# Side-chain swaps in a minibinder against a DOMON-like protein

The starting design is a 63-residue minibinder that rests its β-strands and loops against the strands of a DOMON-like domain-containing protein from Synechococcaceae.

Target sequence: MKAPESSPQTFQLVPFEPLPAGLNLTLQGSCQRSESGDALLLHYQLSGDLDAVLIPEPEPLPSRRDGLWETTCFECFFAKPKDATYWELNLSPSGDWNVYKLERYREGLRADPAYPGLRPQIHQHRQGLEISVGIPLPAPLREGSQVELALCAVVALRHGNPSYWALRHTAGEADFHRRDSFALRV

Starting design: REITKEEFEKLKEKFKDHFDELPSSEFNEYWFFFIKGEVIGQVVYDKEEDKYELYPYDEELEQ

Computed backbone of the complex, before any changes:
């Protein structure tokens, strides 16, 4: 008998390249499939020298937007095992969001209309920035099958190149779309 | 909107067995509420200020 997939799992993300000397940042969180199996619950916490991070200002009326990865952005990729189709969730500290569906590795990307609205909650304090959200899983992923996940983030730095964070980096360059980096199962 | 601890406990009773809590951070607790498997809202508890904030996605949680 398999353990229930609804148990929460904590994670620690790692940057693809070492951070600039003297810059201290950590990125951790948790994920959990809901008891029904129909939703995914996510939490990210970025802590440390946040003055060095470009953090989008809160939007009064957050909405679905393209291009959120061009600055600090928290991401989750999810898919059914052994299926080329996958989804990409983008969460901005502004409260803006998007969910894309891809037909296969970096191909066929389009906003998934099954997501009419999300309400990520952002809490910023002196020690860190936290984002949490509950999202519906797409219908193909709800029927009790395992879902494989990649948890990722783009951390835009005030000085220098963006820092790319993931559970697992599987290539010689940062590449969140590689299925062999979807290292969590729920 | 801010709710009291008593209001939060009533929500948990109203949605008995239809909510989940993520592992708390050092600063916050995160609770999610469901109807028929769909997320209908969230409560965040701020440990330092001892305050509960309700974020409804659906009018049923706004009651």

The binder's second strand lays Y30, F32 and F34 across the target surface formed by L41, H43 and S132 to G134. Its third and fourth strands reach target Q121 and H123, while the loop carrying L22 and P23 meets the target near S30 and Q32. All structures and binding changes here come from computation, not measurement.

Every swap is in the binder. Each candidate is built on, and compared with, the working design, meaning the best one so far.

## 1. F32Q/P56E

Binder F32, in the second strand, lies against target L41, V133 and G134. Binder P56, in the fourth, makes a backbone hydrogen bond to target R119. What follows from F32Q/P56E?

Prediction: The pair is computed to be highly unfavorable and is dropped. No reliable bound arrangement emerges. A polar amide may suit the nonpolar patch poorly, but either swap could be responsible.

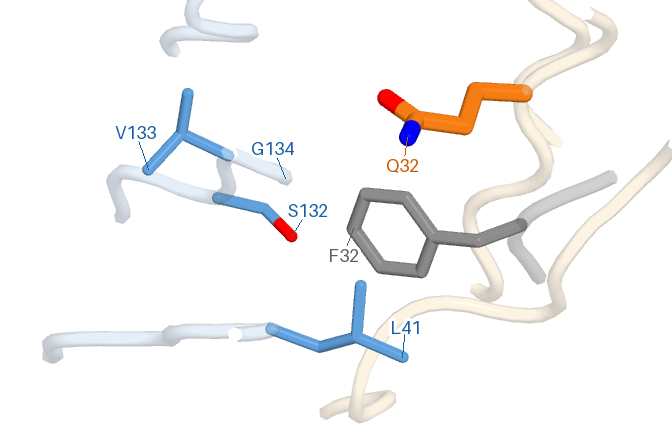
F32Q near target L41, S132, V133 and G134, with the old side chain gray, the new one orange and target residues blue. These views use one predicted model apiece and draw its polar contacts as dashes; the text counts only contacts that most of the models share.

## 2. E38W

Binder E38, in the third strand, forms a salt bridge with R142 on a target helix. How does E38W fare?

Prediction: Predicted affinity falls steeply, and E38 stays. The candidate cannot be placed on the target with confidence. Tryptophan removes the charge pairing and adds bulk, and either might matter.

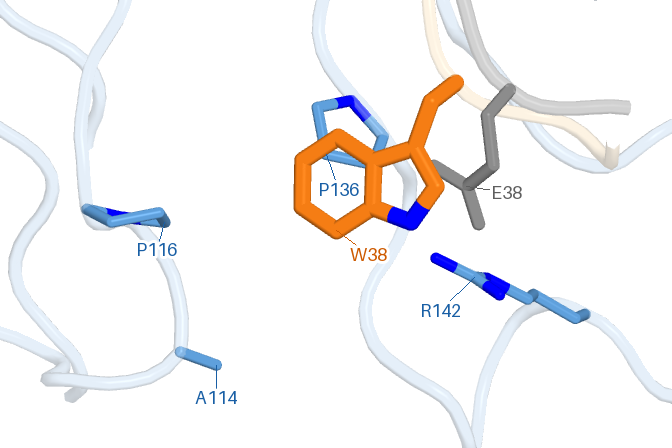
E38W with target A114, P116, P136 and R142.

## 3. V44E

Binder V44, also in the third strand, rests against target H123. What does V44E do?

Prediction: It is predicted to weaken binding and is set aside. The glutamate still touches H123 and hydrogen-bonds to it and to target S132. Those bonds may not repay the cost of stripping water from a charge and losing valine's preference for strands.

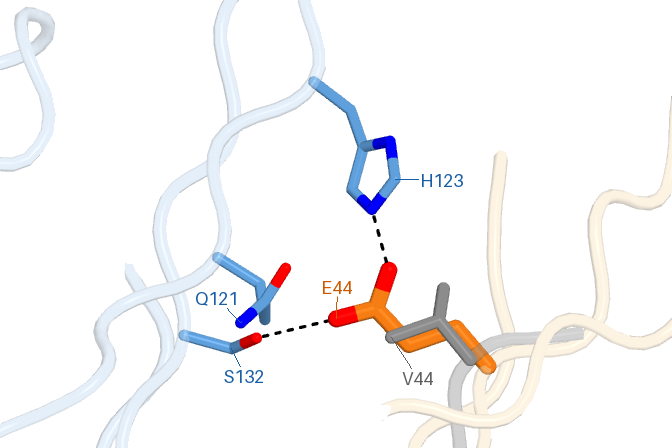
V44E among target Q121, H123 and S132.

## 4. P23E

Binder P23 sits in a loop, touching target P8 and S30. What is expected of P23E?

Prediction: Predicted affinity is much lower, so proline remains. The glutamate hydrogen-bonds to target S30 and reaches target H43, but leaves P8. Proline's ring probably supplies both a snug contact and a restraint on the loop.

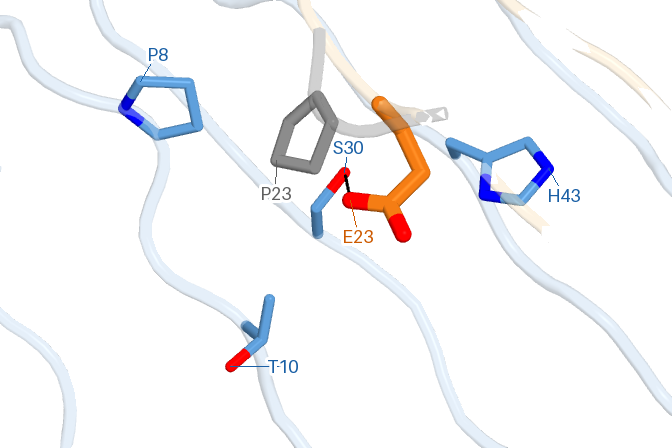
P23E beside target P8, T10, S30 and H43.

## 5. Y30F

Binder Y30, in the second strand, leans on target H43 and S132 and hydrogen-bonds to H43 and E130. What happens when Y30F removes its hydroxyl?

Prediction: The swap is computed to be favorable and enters the working design. The ring keeps its place against H43 and S132 without the hydrogen bonds, and binder L22 trades target Q32 for H43. The hydroxyl may have cost more to bury than its bonds returned.

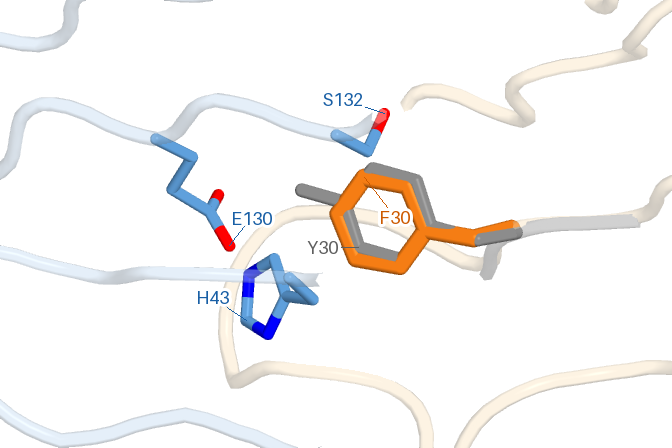
Y30F with target H43, E130 and S132.

## 6. N28Y

Binder N28, earlier in the same strand, hydrogen-bonds to target E130. How does N28Y compare?

Prediction: Predicted affinity rises, and Y28 is carried forward alongside F30. The hydrogen bond is gone, but the tyrosine lies across target H123, H125 and E130. A broad ring likely covers this histidine-rich surface better than a short amide.

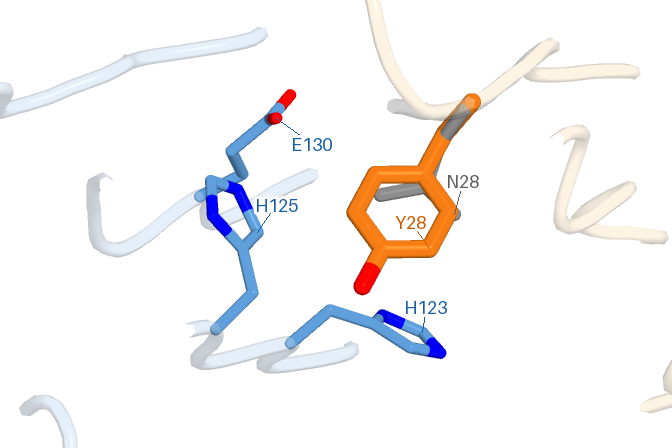
N28Y next to target H123, H125 and E130.

## 7. E21L

Binder E21, in the first strand, only grazes target Q32. Does E21L make a difference?

Prediction: Predicted affinity is lower, and the candidate is discarded. Leucine is just as marginal at the interface. Nearby, binder S24 gains hydrogen bonds to target S30 and H43, while binder P23 loses its contact with S30. These shifts do not clearly explain the result.

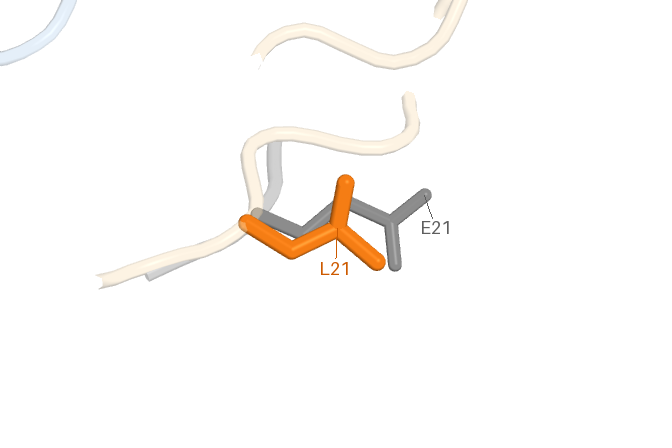
E21L, with no target residue near enough to be drawn.

## 8. L22K/Y55Q

Binder L22 reaches from its loop to target L41, L42 and H43. Binder Y55, in the fourth strand, covers target Q121 and H123 and hydrogen-bonds to the latter. What comes of L22K/Y55Q?

Prediction: Together they are predicted to be severely damaging, and neither is kept. The complex has no dependable structure. A charge among leucines and the loss of an aromatic ring are both plausible causes, which this candidate cannot separate.

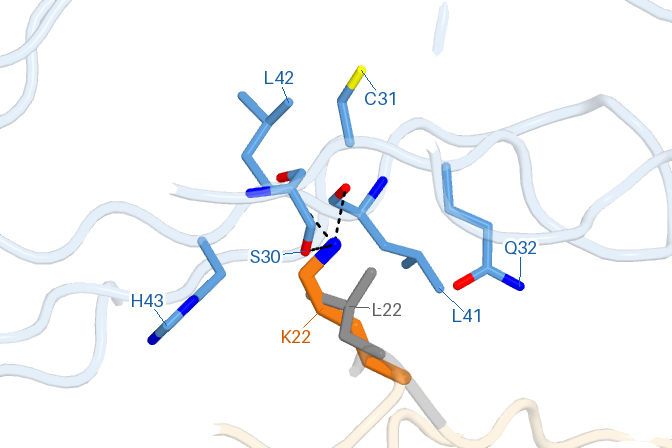
L22K with target S30, Q32, L41, L42 and H43.

## 9. D20E/P56V

Binder D20, in the first strand, touches target L41 and hydrogen-bonds to the backbone of target E35, close to that residue's negative charge. Binder P56 bonds through its backbone to target R119. What is the effect of D20E/P56V?

Prediction: The pair is predicted to strengthen binding, and both join the working design. E20 leaves L41 but keeps the E35 bond, still near the like charge. It also hydrogen-bonds to target Q32 and rests against target S34 and E35. V56 preserves the R119 bond, and binder L22 returns from H43 to Q32. Glutamate's reach or valine's suitability for a strand could help, but neither is tested alone.

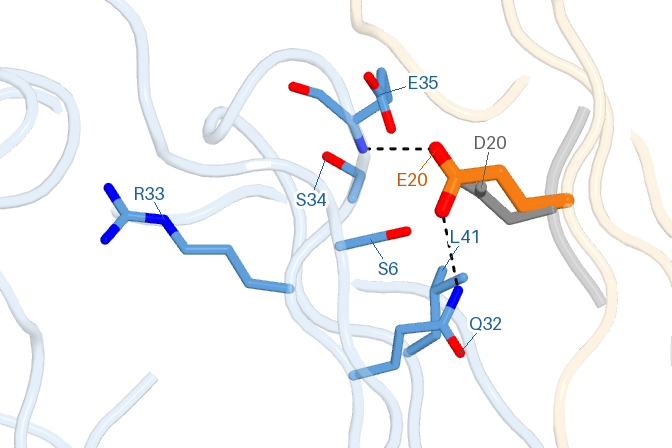
D20E near target Q32, R33, S34, E35 and L41.

## 10. E48R

In the working design, binder loop residue E48 forms a salt bridge with target R126. How does the charge reversal E48R fare?

Prediction: Predicted affinity falls sharply, so E48 is retained. The binder adopts a different orientation, with the arginine hydrogen-bonded to target H123 and paired with target E130. Repulsion from R126 may disfavor the earlier arrangement.

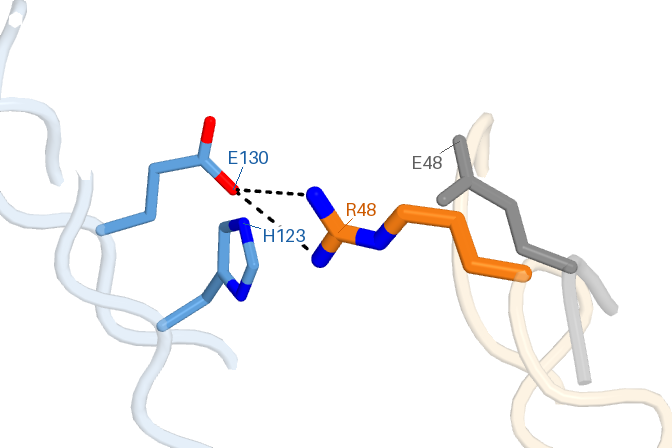
E48R with target H123 and E130, the old binder overlaid on the new pose.

## 11. F32M

Binder F32 still covers target L41, V133 and G134. What does F32M, an exchange of nonpolar side chains, bring?

Prediction: It is computed to be strongly unfavorable and is not adopted. Methionine touches the same residues plus target S132, and binder E20 gains target L41. However, binder L22 loses target Q32 and L42, and binder V56 loses its R119 bond. A rigid, flat ring may seat the whole binder in a way a flexible chain cannot.

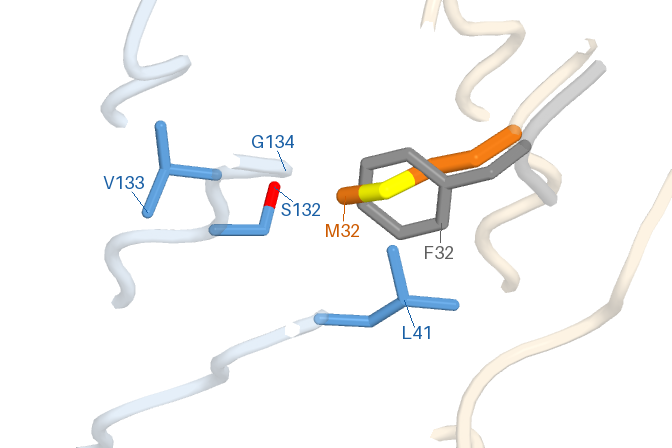
F32M against target L41, S132, V133 and G134.

## 12. L22N

Binder L22 now nestles against target Q32, L41 and L42. What happens with L22N?

Prediction: Binding is predicted to weaken greatly, and leucine stays. No trustworthy placement is found. Asparagine is close in size but polar, which suggests that this site needs a nonpolar surface and fits the result for L22K/Y55Q.

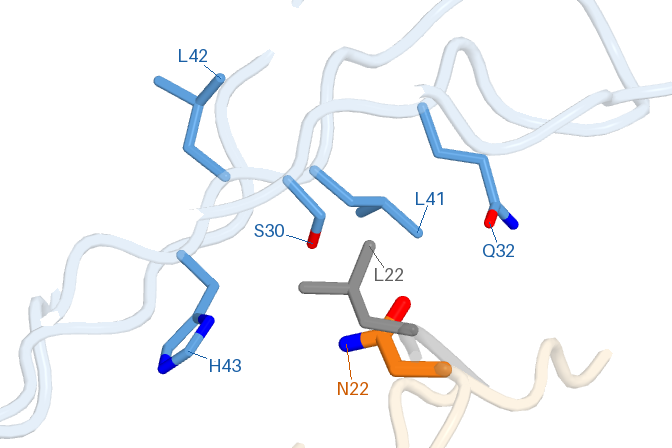
L22N near target Q32, L41, L42 and H43, the variant overlaid on the earlier design's pose.

## 13. S25F

Binder S25, a loop residue, hydrogen-bonds to target E130. What is expected of S25F?

Prediction: Predicted affinity is far lower, and the swap is left behind. The binder sits differently, with the new ring on target L41, H43 and S132, a surface that its second strand previously occupied. The original site may require a small, polar residue.

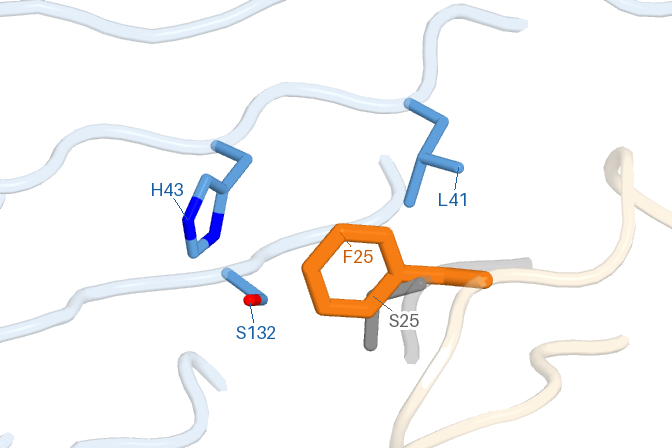
S25F with target L41, H43 and S132, the old binder overlaid on the new pose.

## 14. F32H/V44L

Binder F32 lies over target L41, V133 and G134, and binder V44 meets target H123. How does F32H/V44L compare?

Prediction: The combination is predicted to be very damaging and is dropped. Its position on the target is too uncertain to read contacts from. Histidine's smaller, polar ring may be a poor substitute for phenylalanine, though the larger leucine could also contribute.

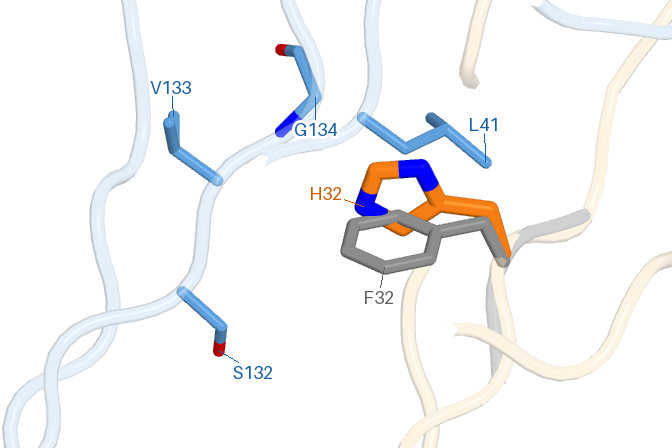
F32H near target L41, S132, V133 and G134, the variant overlaid on the earlier design's pose.

## 15. E21V

Binder E21 remains at the fringe, brushing target Q32. What does E21V do?

Prediction: The swap is predicted to be tolerated, with no real gain, so E21 stays. Valine likewise makes only glancing contact with Q32. The earlier result with leucine therefore seems not to reflect a simple need for negative charge.

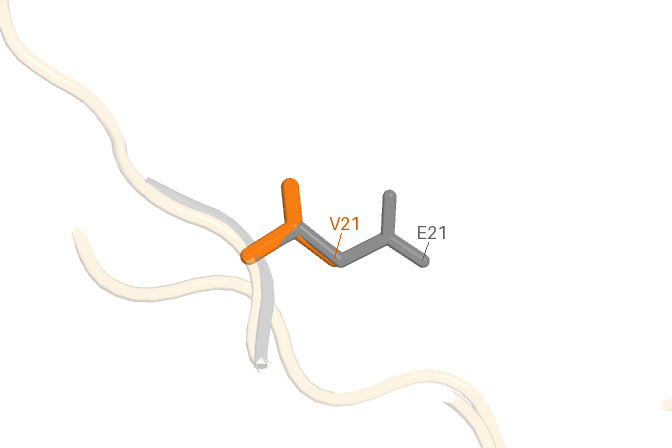
E21V, with no target residue within drawing range.

## 16. P23I/V44A

Binder P23 contacts target P8 and S30, while binder V44 contacts target H123. What follows from P23I/V44A?

Prediction: Predicted affinity falls a long way, and both are rejected. The binder shifts, leaving I23 skimming target Q32 and L41 and A44 without a stable partner. Binder Y55 and V56 lose their hydrogen bonds to target H123 and R119. A looser loop, a gap beside H123, or both could be responsible.

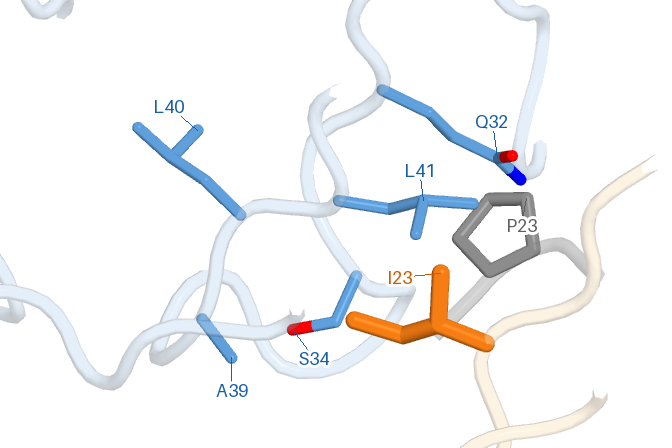
P23I near target Q32, S34, A39 and L41, the old binder overlaid on the new pose.

## 17. E21R

Binder E21 has only its faint contact with target Q32. What is the effect of reversing its charge with E21R?

Prediction: Predicted affinity is essentially unchanged, and the working design stands. Arginine also stays at the margin, while binder L22 exchanges target Q32 for H43. Charge appears to matter little this far from the target.

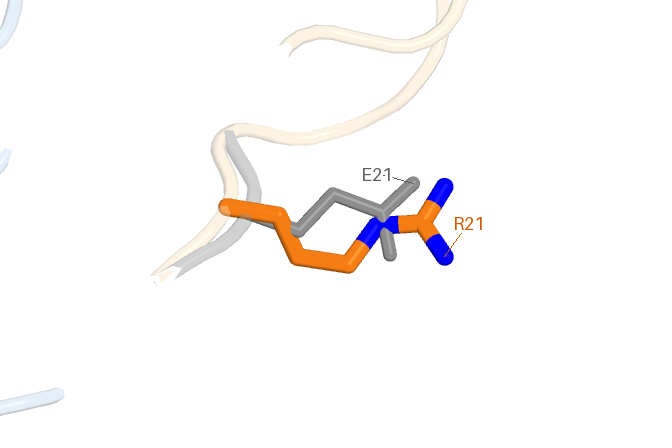
E21R, with no target residue close enough to show.

## 18. Y55H

Binder Y55 spans target Q121 and H123, hydrogen-bonding to H123. How does Y55H fare?

Prediction: It is computed to be roughly neutral, so tyrosine is kept. Histidine gives up H123 but rests on Q121 and hydrogen-bonds to it. Binder L22 gains target H43, and binder Y57 loses its bond to the target R119 backbone. The gains and losses may cancel.

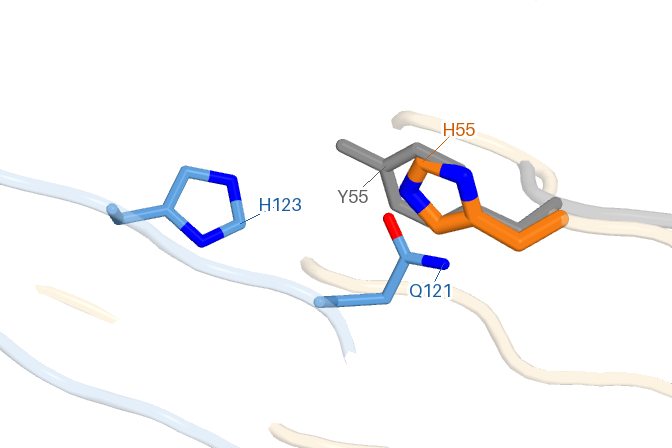
Y55H beside target Q121 and H123.

## The resulting design

The best design carries D20E/N28Y/Y30F/P56V. Its predicted affinity is far higher than that of the starting design, and its interface is modelled with confidence.

Final sequence: REITKEEFEKLKEKFKDHFEELPSSEFYEFWFFFIKGEVIGQVVYDKEEDKYELYVYDEELEQ

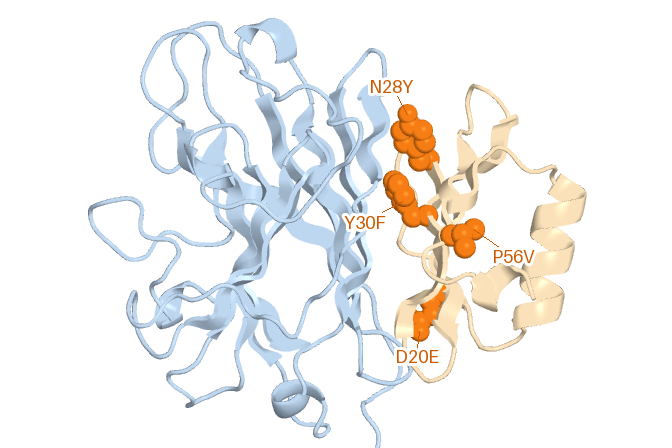
The whole final complex, with the target pale blue, the binder pale orange and the side chains that differ from the start as orange spheres.

## What this target wants from a binder

The predictions favor aromatic rings along the binder's second strand: Y28 over target H123 and H125, F30 over target H43 and S132, and F32 over target L41, V133 and G134. Even methionine is a poor replacement for F32. They also favor nonpolar L22 against the target's leucines, proline at binder position 23, and valine over glutamate at position 44.

Around this core, the preferred polar contacts are binder S25 with target E130, and the acidic binder residues E38 and E48 with target R142 and R126. E20 and V56 are predicted to be advantageous as a pair. Binder position 55 accepts tyrosine or histidine, and position 21 accepts glutamate, valine or arginine, though leucine is disfavored.

The predictions argue against polar groups at the nonpolar contacts, a bulky ring at binder position 25, and breaking either salt bridge. They also caution against judging a swap by hydrogen bonds alone: V44E and P23E add them and lower predicted affinity, while Y30F and N28Y give them up and raise it.